User: Which surface of the target does the binder cover? The target is a RelE/ParE family toxin from Mesorhizobium, and the design is a 92-residue minibinder.

Target: MRLVWTTSAKQDLGEIVTYIWYDSPSAAKRIRERVEKTTRYLRSQPYMGRVGELPDTREAFVPPSYRIVYRISDGTVSILRVLHTSRQWPPGPDAPADESS

Starting design: MDEKLRKAIATLILSIIFDEAPDAAIKALKELIKLFKSGDIRKYADKMLALEDQVAEKMKNAPEEIRKLMRELYGILKKLKRERDRDRDRDR

The predicted pose of the binder on its target:
């Protein structure tokens, strides 16, 4: 299937990798590689993830602590978000814009 | 200072991962060159050198301007590392 990344998902991954990079460039590389590997697997096995909380979404686990939120539509796997497993998803109606502060 | 570095690094990492946004990659590389020439963020030179293989791999097919900027940046980083190592050995 075709694989696309939303702007939000790209930003999520960039923030995660950069945050880890400050402590450990090698750990940042490993997480980036695991996310990329998981998304390649989703292209061939798009229904491997669990049904997500939002309609028409699914979630795939990226060890040790991340998940990919994605959608399957019209022969395309759309990566919607990349999130730490402890982060609330979907956000509440009044989710804070700066929860990581 | 760390905010400018963080933004430039995040932009470069995204360009590596997605093979996209060459104008953004150019901007990030120029900002990194500027920051490392000023010396304000020299303590991050080793962490930036740790990215060198990933940057080089993803940039093999990049436009010539990006490749030139990459060579300039990593030349600066390697020179800073050599000078720092030499100065420590000759500490007065």

Model: It covers a mostly helical face, including the target's Lys10, Leu13, Val17, Thr18, Trp21, Tyr22, Pro25 and Arg32, plus Trp5 on a strand. Every structure and every gain, loss or tie described here is computed rather than measured.

User: What happens with Ile13Arg + Ile17Leu + Phe18Tyr + Glu20Gln in the binder?

Model: The modelled interface deteriorates, so the starting design stays. No reliable pose emerges. Ile13 originally touches target Val17, and Glu20 forms a salt bridge with target Lys10. Putting charge into a nonpolar contact while neutralizing that bridge may be costly.

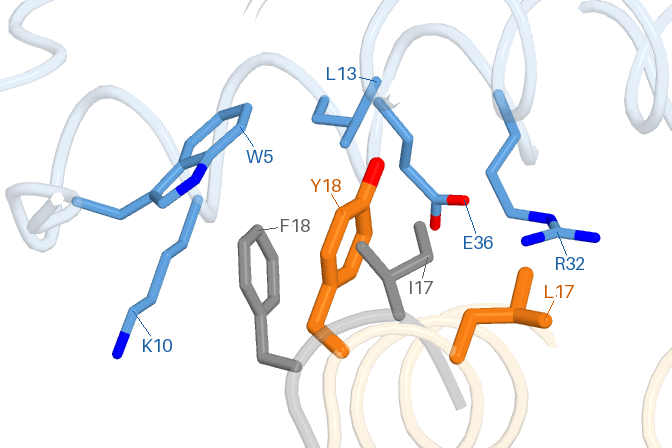
Phe18Tyr and Ile17Leu, overlaid on the earlier pose, appear near target Trp5, Lys10, Leu13 and Arg32, with old side chains gray, new ones orange and target residues blue. Only one of the repeated predictions is pictured each time, with dashes for its possible hydrogen bonds; the description keeps to bonds found in a majority of the models.

User: And Arg6Ser + Ile17Phe + Tyr44Phe + Leu51Ile?

Model: These are expected to hurt, and the binder's placement becomes uncertain. Arg6 and Tyr44 both lie against target Tyr22 at the start, while Ile17 meets target Leu13 and Arg32. Phenylalanine might crowd that last spot, but no change is tested alone.

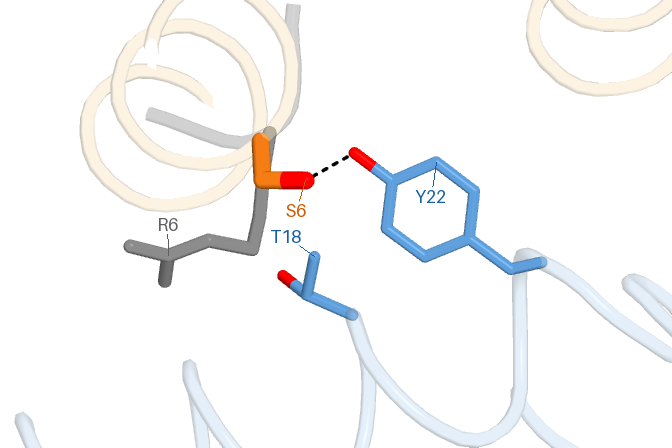
Arg6Ser is shown with target Thr18 and Tyr22.

User: What about Ile9Arg + Leu14Pro?

Model: The pair is predicted to be damaging, with no dependable pose. Ile9 rests against target Thr18 and Trp21, and Leu14 against target Gly14. Proline lacks the backbone NH that a helix needs, so it could distort the binder's first helix.

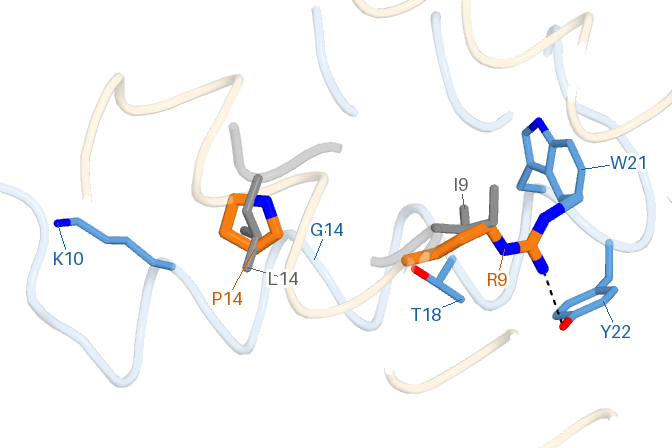
Ile9Arg and Leu14Pro appear with target Gly14, Thr18 and Trp21.

User: How does Leu14Ile + Ile17Val + Phe18Tyr + Glu20Tyr fare?

Model: The modelled interface deteriorates, and the docking is unresolved. Tyrosine cannot keep Glu20's salt bridge, and it adds a hydroxyl where Phe18 nestles among target Trp5, Lys10 and Leu13. Either might contribute.

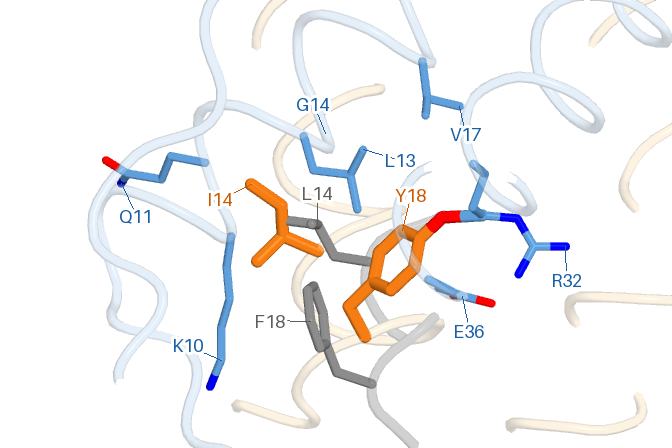
Phe18Tyr and Leu14Ile are drawn near target Lys10, Leu13 and Gly14.

User: What does Ile13Phe + Gln54Asp do?

Model: The modelled interface improves greatly, making this the best design so far. Where Ile13 reaches only target Val17, Phe13 spans Val17, Thr18 and Trp21. On the binder's third helix, Asp54 replaces a hydrogen bond to target Arg32 with a salt bridge and touches target Lys29, though it also nears the like-charged Glu33. Broader nonpolar contact and charge pairing may both help.

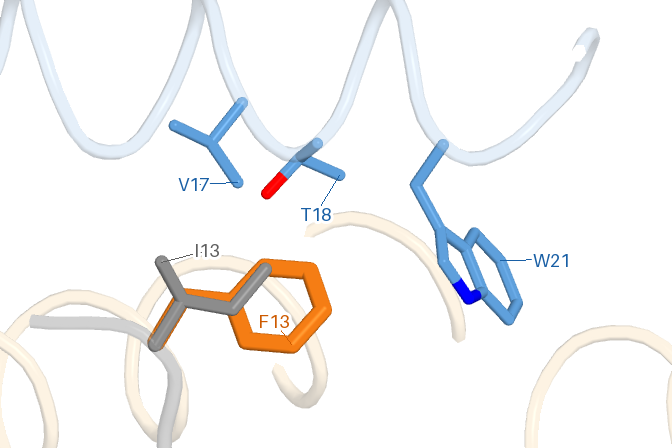
Ile13Phe is shown with target Val17, Thr18 and Trp21.

User: Building on that, what about Leu5Phe + Asp54Asn?

Model: This is expected to hurt badly, so it is dropped. Phe5 adds target Trp21 to leucine's contact with Tyr22, but neutral Asn54 loses the Arg32 bridge and only grazes target Pro25. Binder Lys58 also loses its bridge to target Glu36. The lost charge pairs are plausible causes.

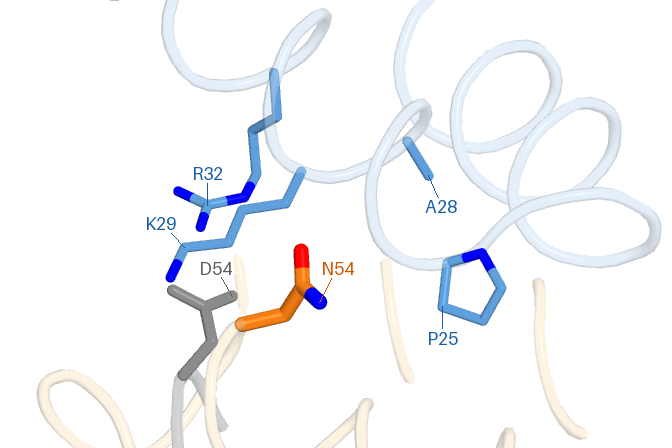
Asp54Asn appears with target Pro25, Lys29 and Arg32.

User: And Glu20Lys + Leu51Tyr?

Model: The modelled interface deteriorates sharply, leaving no trustworthy pose. Lys20 could repel target Lys10, which glutamate attracts, and tyrosine may be too bulky for Leu51's place among target Trp21, Pro25 and Lys29.

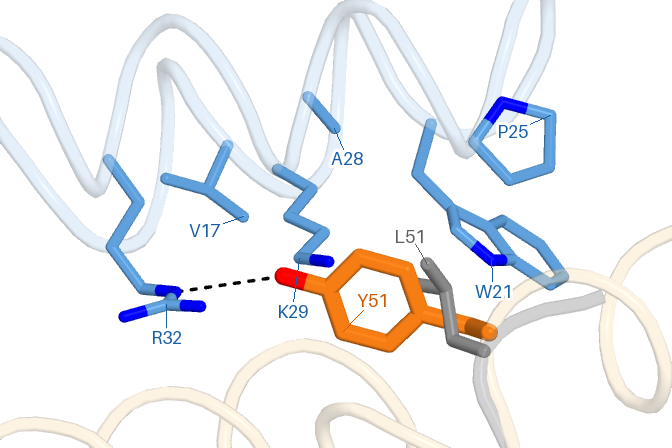
Leu51Tyr is drawn with target Trp21, Pro25 and Lys29.

User: What comes of Leu5Phe + Ala10Thr + Leu14Arg + Leu51Ile?

Model: This candidate is predicted to be advantageous and becomes the best design so far. Thr10 turns alanine's simple contact with target Thr18 into a hydrogen bond and reaches target Gly14 and Glu15. Arg14 keeps leucine's contact with target Lys10 and now hydrogen-bonds to Gln11. Phe5 meets target Trp21 and Tyr22, while Ile51 keeps Trp21 and Pro25 but gives up Lys29. The credit cannot be divided, although Phe5's presence here makes Asn54 the likelier cause of the earlier setback.

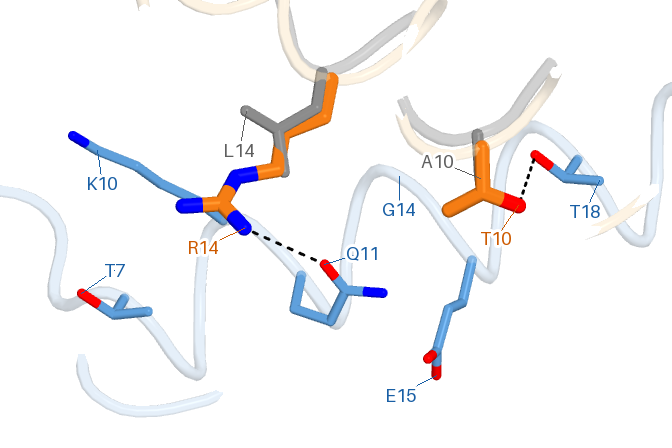
Ala10Thr and Leu14Arg appear with target Lys10, Gln11, Gly14, Glu15 and Thr18.

User: How about Thr10Val + Arg14Glu + Asp54Glu + Leu80Asn?

Model: These are expected to hurt and are not kept. Val10 fills similar space but cannot hydrogen-bond to target Thr18, and Glu14 bonds to the backbone of target Gln11. Glu54 retains the Arg32 bridge. Position 80 is off the interface, though a polar residue there might affect folding.

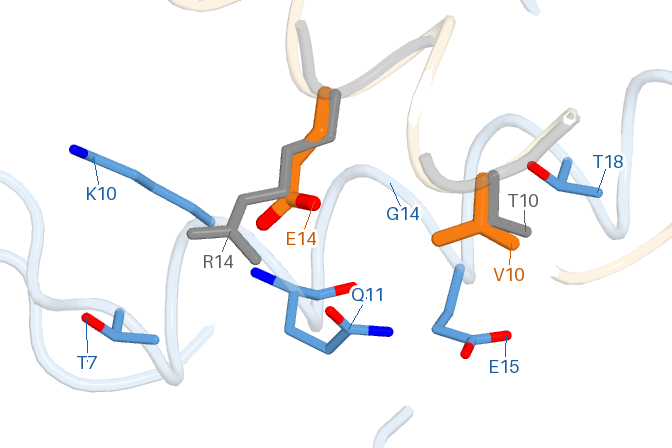
Thr10Val and Arg14Glu are shown with target Lys10, Gln11 and Thr18.

User: What about Phe13Leu + Glu20Asn + Lys47Glu + Asp54Ile?

Model: The set is predicted to be severely damaging, and no convincing pose remains. It removes Phe13's ring and the acids that pair with target Lys10 and Arg32. It also replaces Lys47, which lies along target Trp21, Tyr22 and Pro25 and hydrogen-bonds to Tyr22's backbone.

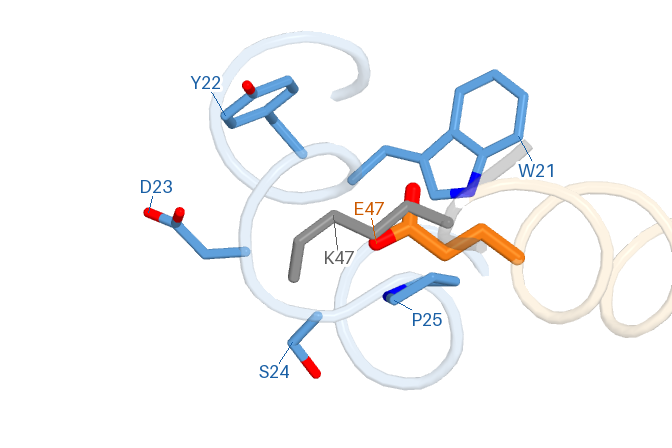
Lys47Glu is drawn with target Trp21, Tyr22 and Pro25.

User: And Ile9Thr + Arg14Ala?

Model: The modelled interface deteriorates markedly. Position 9 makes only faint contact before and after, whereas Ala14 loses the hydrogen bond to target Gln11 and merely brushes Lys10 and Gly14. That points to the missing arginine, without isolating it.

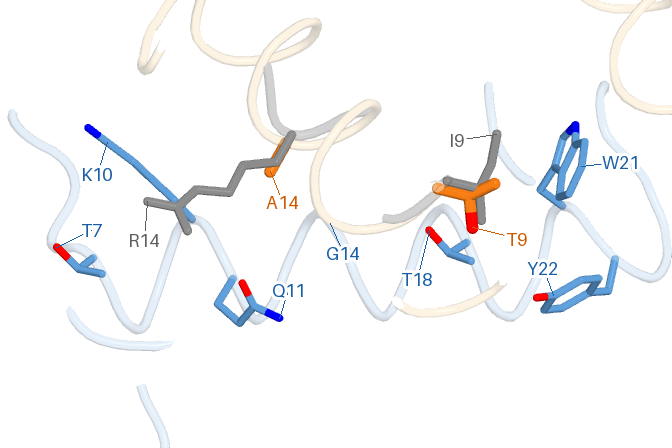
Arg14Ala and Ile9Thr appear with target Lys10, Gln11, Gly14 and Thr18.

User: What follows from Phe5Glu + Thr10Asn + Tyr44Ala + Asp54Gln?

Model: Together they are expected to hurt greatly. Glu5 and Ala44 strip away two rings that cover target Tyr22. Asn10 touches target Thr18 without hydrogen-bonding to it, and Gln54 trades the Arg32 salt bridge for a hydrogen bond.

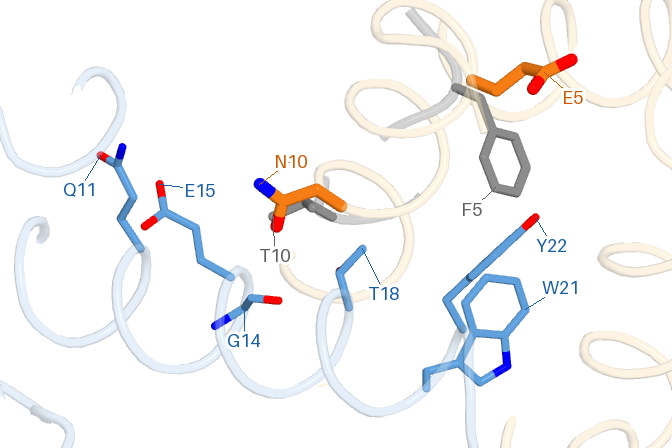
Thr10Asn and Phe5Glu are shown with target Glu15, Thr18, Trp21 and Tyr22.

User: How does Phe5Trp + Arg6Leu + Ile9Leu + Phe13Tyr do?

Model: The modelled interface deteriorates steeply, and the contacts do not explain why. Trp5 and Tyr13 keep their predecessors' partners, Leu6 stays peripheral, and Leu9 gains contact with target Thr18 and Trp21.

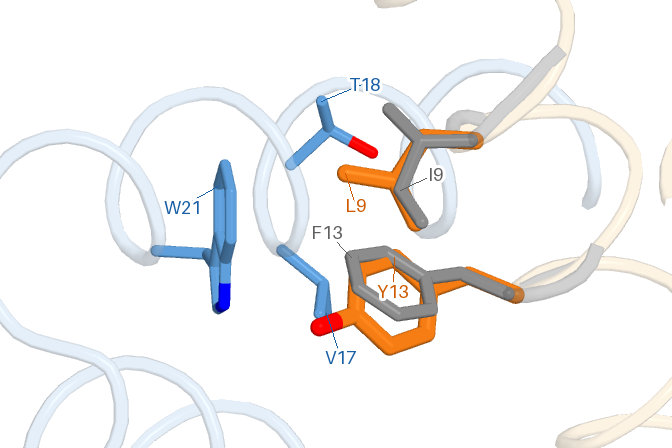
Phe13Tyr and Ile9Leu appear with target Val17, Thr18 and Trp21.

User: What about Ile9Val + Lys68Arg?

Model: The pair is predicted to be tolerated, with no real gain, so the best design so far stands. Val9 settles against target Thr18 and Trp21, where isoleucine only skims Thr18. Position 68 has no lasting target contact.

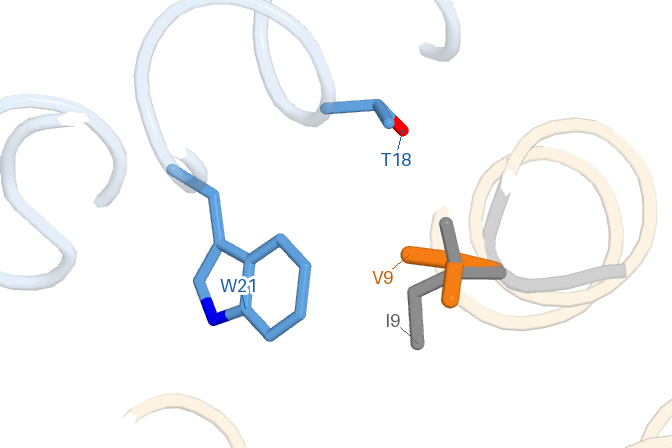
Ile9Val is drawn with target Thr18 and Trp21.

User: And Phe18Gly + Lys47Trp + Ile51Leu + Asp54Glu?

Model: This candidate is predicted to be highly damaging, and its position on the target is unclear. Glycine removes the ring lying against target Trp5, Lys10 and Leu13 and may loosen the helix. Tryptophan lacks the amino group with which Lys47 can bond to target Tyr22's backbone.

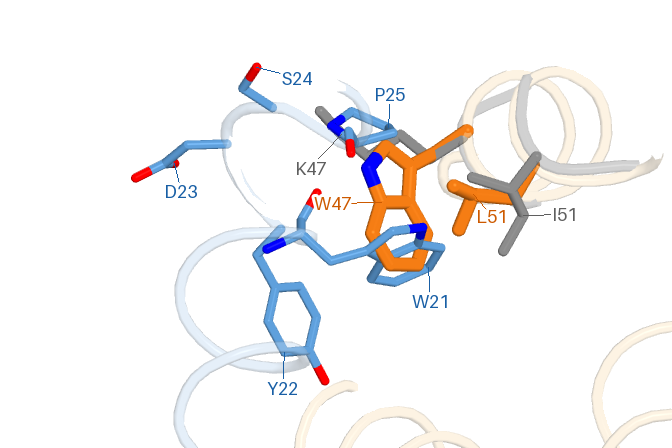
Lys47Trp and Ile51Leu are overlaid on the earlier pose beside target Trp21, Tyr22 and Pro25.

User: What happens with Ile17Val + Ala24Glu + Ile41Val + Arg92Gln?

Model: The modelled interface improves, and all four carry forward into the best design so far. Binder Val17 keeps target Leu13 and Arg32 but loses target Val17. The other three make no persistent target contact, so the contacts leave the gain unexplained.

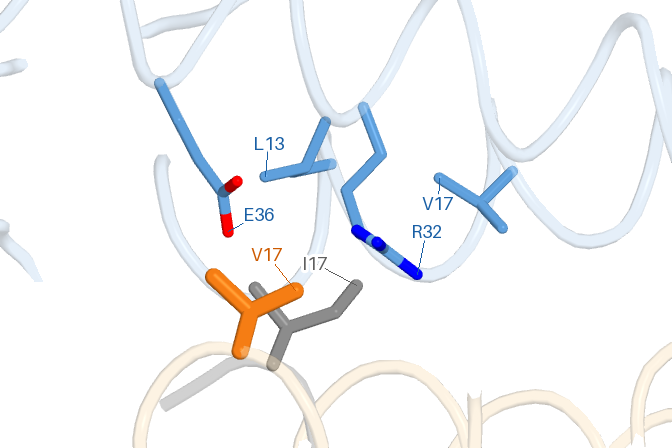
Ile17Val is shown with target Leu13, Val17 and Arg32.

User: How about Arg14Met + Glu20Trp?

Model: The pair is expected to hurt. Both new residues still touch target Lys10, but the Gln11 hydrogen bond and Lys10 salt bridge disappear. Nonpolar bulk seems a poor substitute on this polar patch.

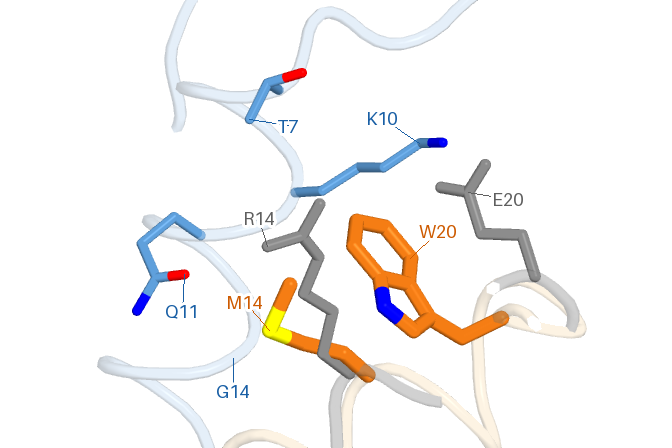
Arg14Met and Glu20Trp appear with target Lys10 and Gln11.

User: And Ile9Val + Ile66Val?

Model: They are predicted to be tolerated, leaving things about level, and are not kept. Val9 again sits more firmly against target Thr18 and Trp21, while binder Met1 and Tyr44 each lose a contact. Position 66 lies off the interface.

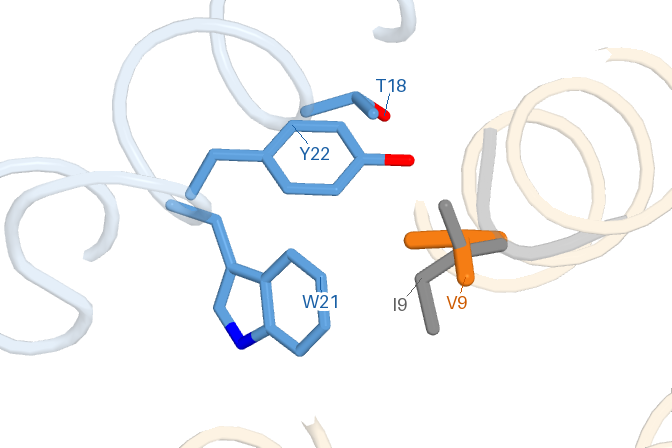
Ile9Val is drawn with target Thr18, Trp21 and Tyr22.

User: Which design is best overall, and what does this target want?

Model: The best, predicted to be far better than the start, carries Leu5Phe + Ala10Thr + Ile13Phe + Leu14Arg + Ile17Val + Ala24Glu + Ile41Val + Leu51Ile + Gln54Asp + Arg92Gln.

Final design: MDEKFRKAITTLFRSIVFDEAPDEAIKALKELIKLFKSGDVRKYADKMLAIEDDVAEKMKNAPEEIRKLMRELYGILKKLKRERDRDRDRDQ

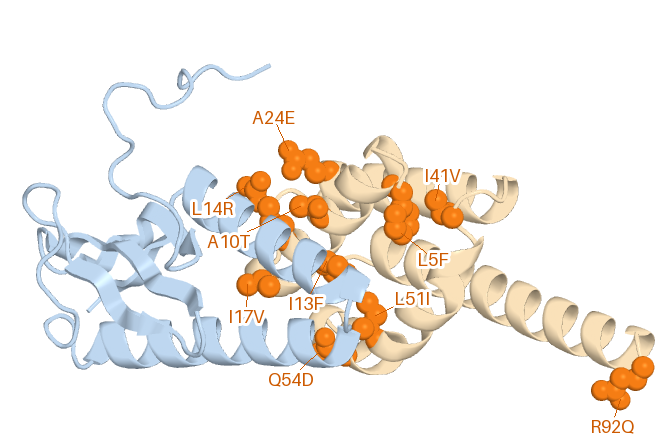
The final complex shows the target in pale blue and the binder in pale orange, with changed side chains as orange spheres.

The predictions favor aromatic cover at binder positions 5, 13 and 44 over target Val17, Trp21 and Tyr22, and Phe18 against target Trp5 and Leu13. Aliphatic residues suit positions 17 and 51, while position 9 accepts isoleucine or valine.

Around that core, they favor hydrogen bonds from Thr10, Arg14 and Lys47 to target Thr18, Gln11 and the Tyr22 backbone. Glu20, Asp54 and Lys58 supply opposite charges for target Lys10, Arg32 and Glu36.

Because the changes come in groups, each preference is an inference. Still, the predictions argue against neutralizing or reversing the acids at 20 and 54, removing the aromatic rings, placing charge in the nonpolar core, or putting proline or glycine in the first helix.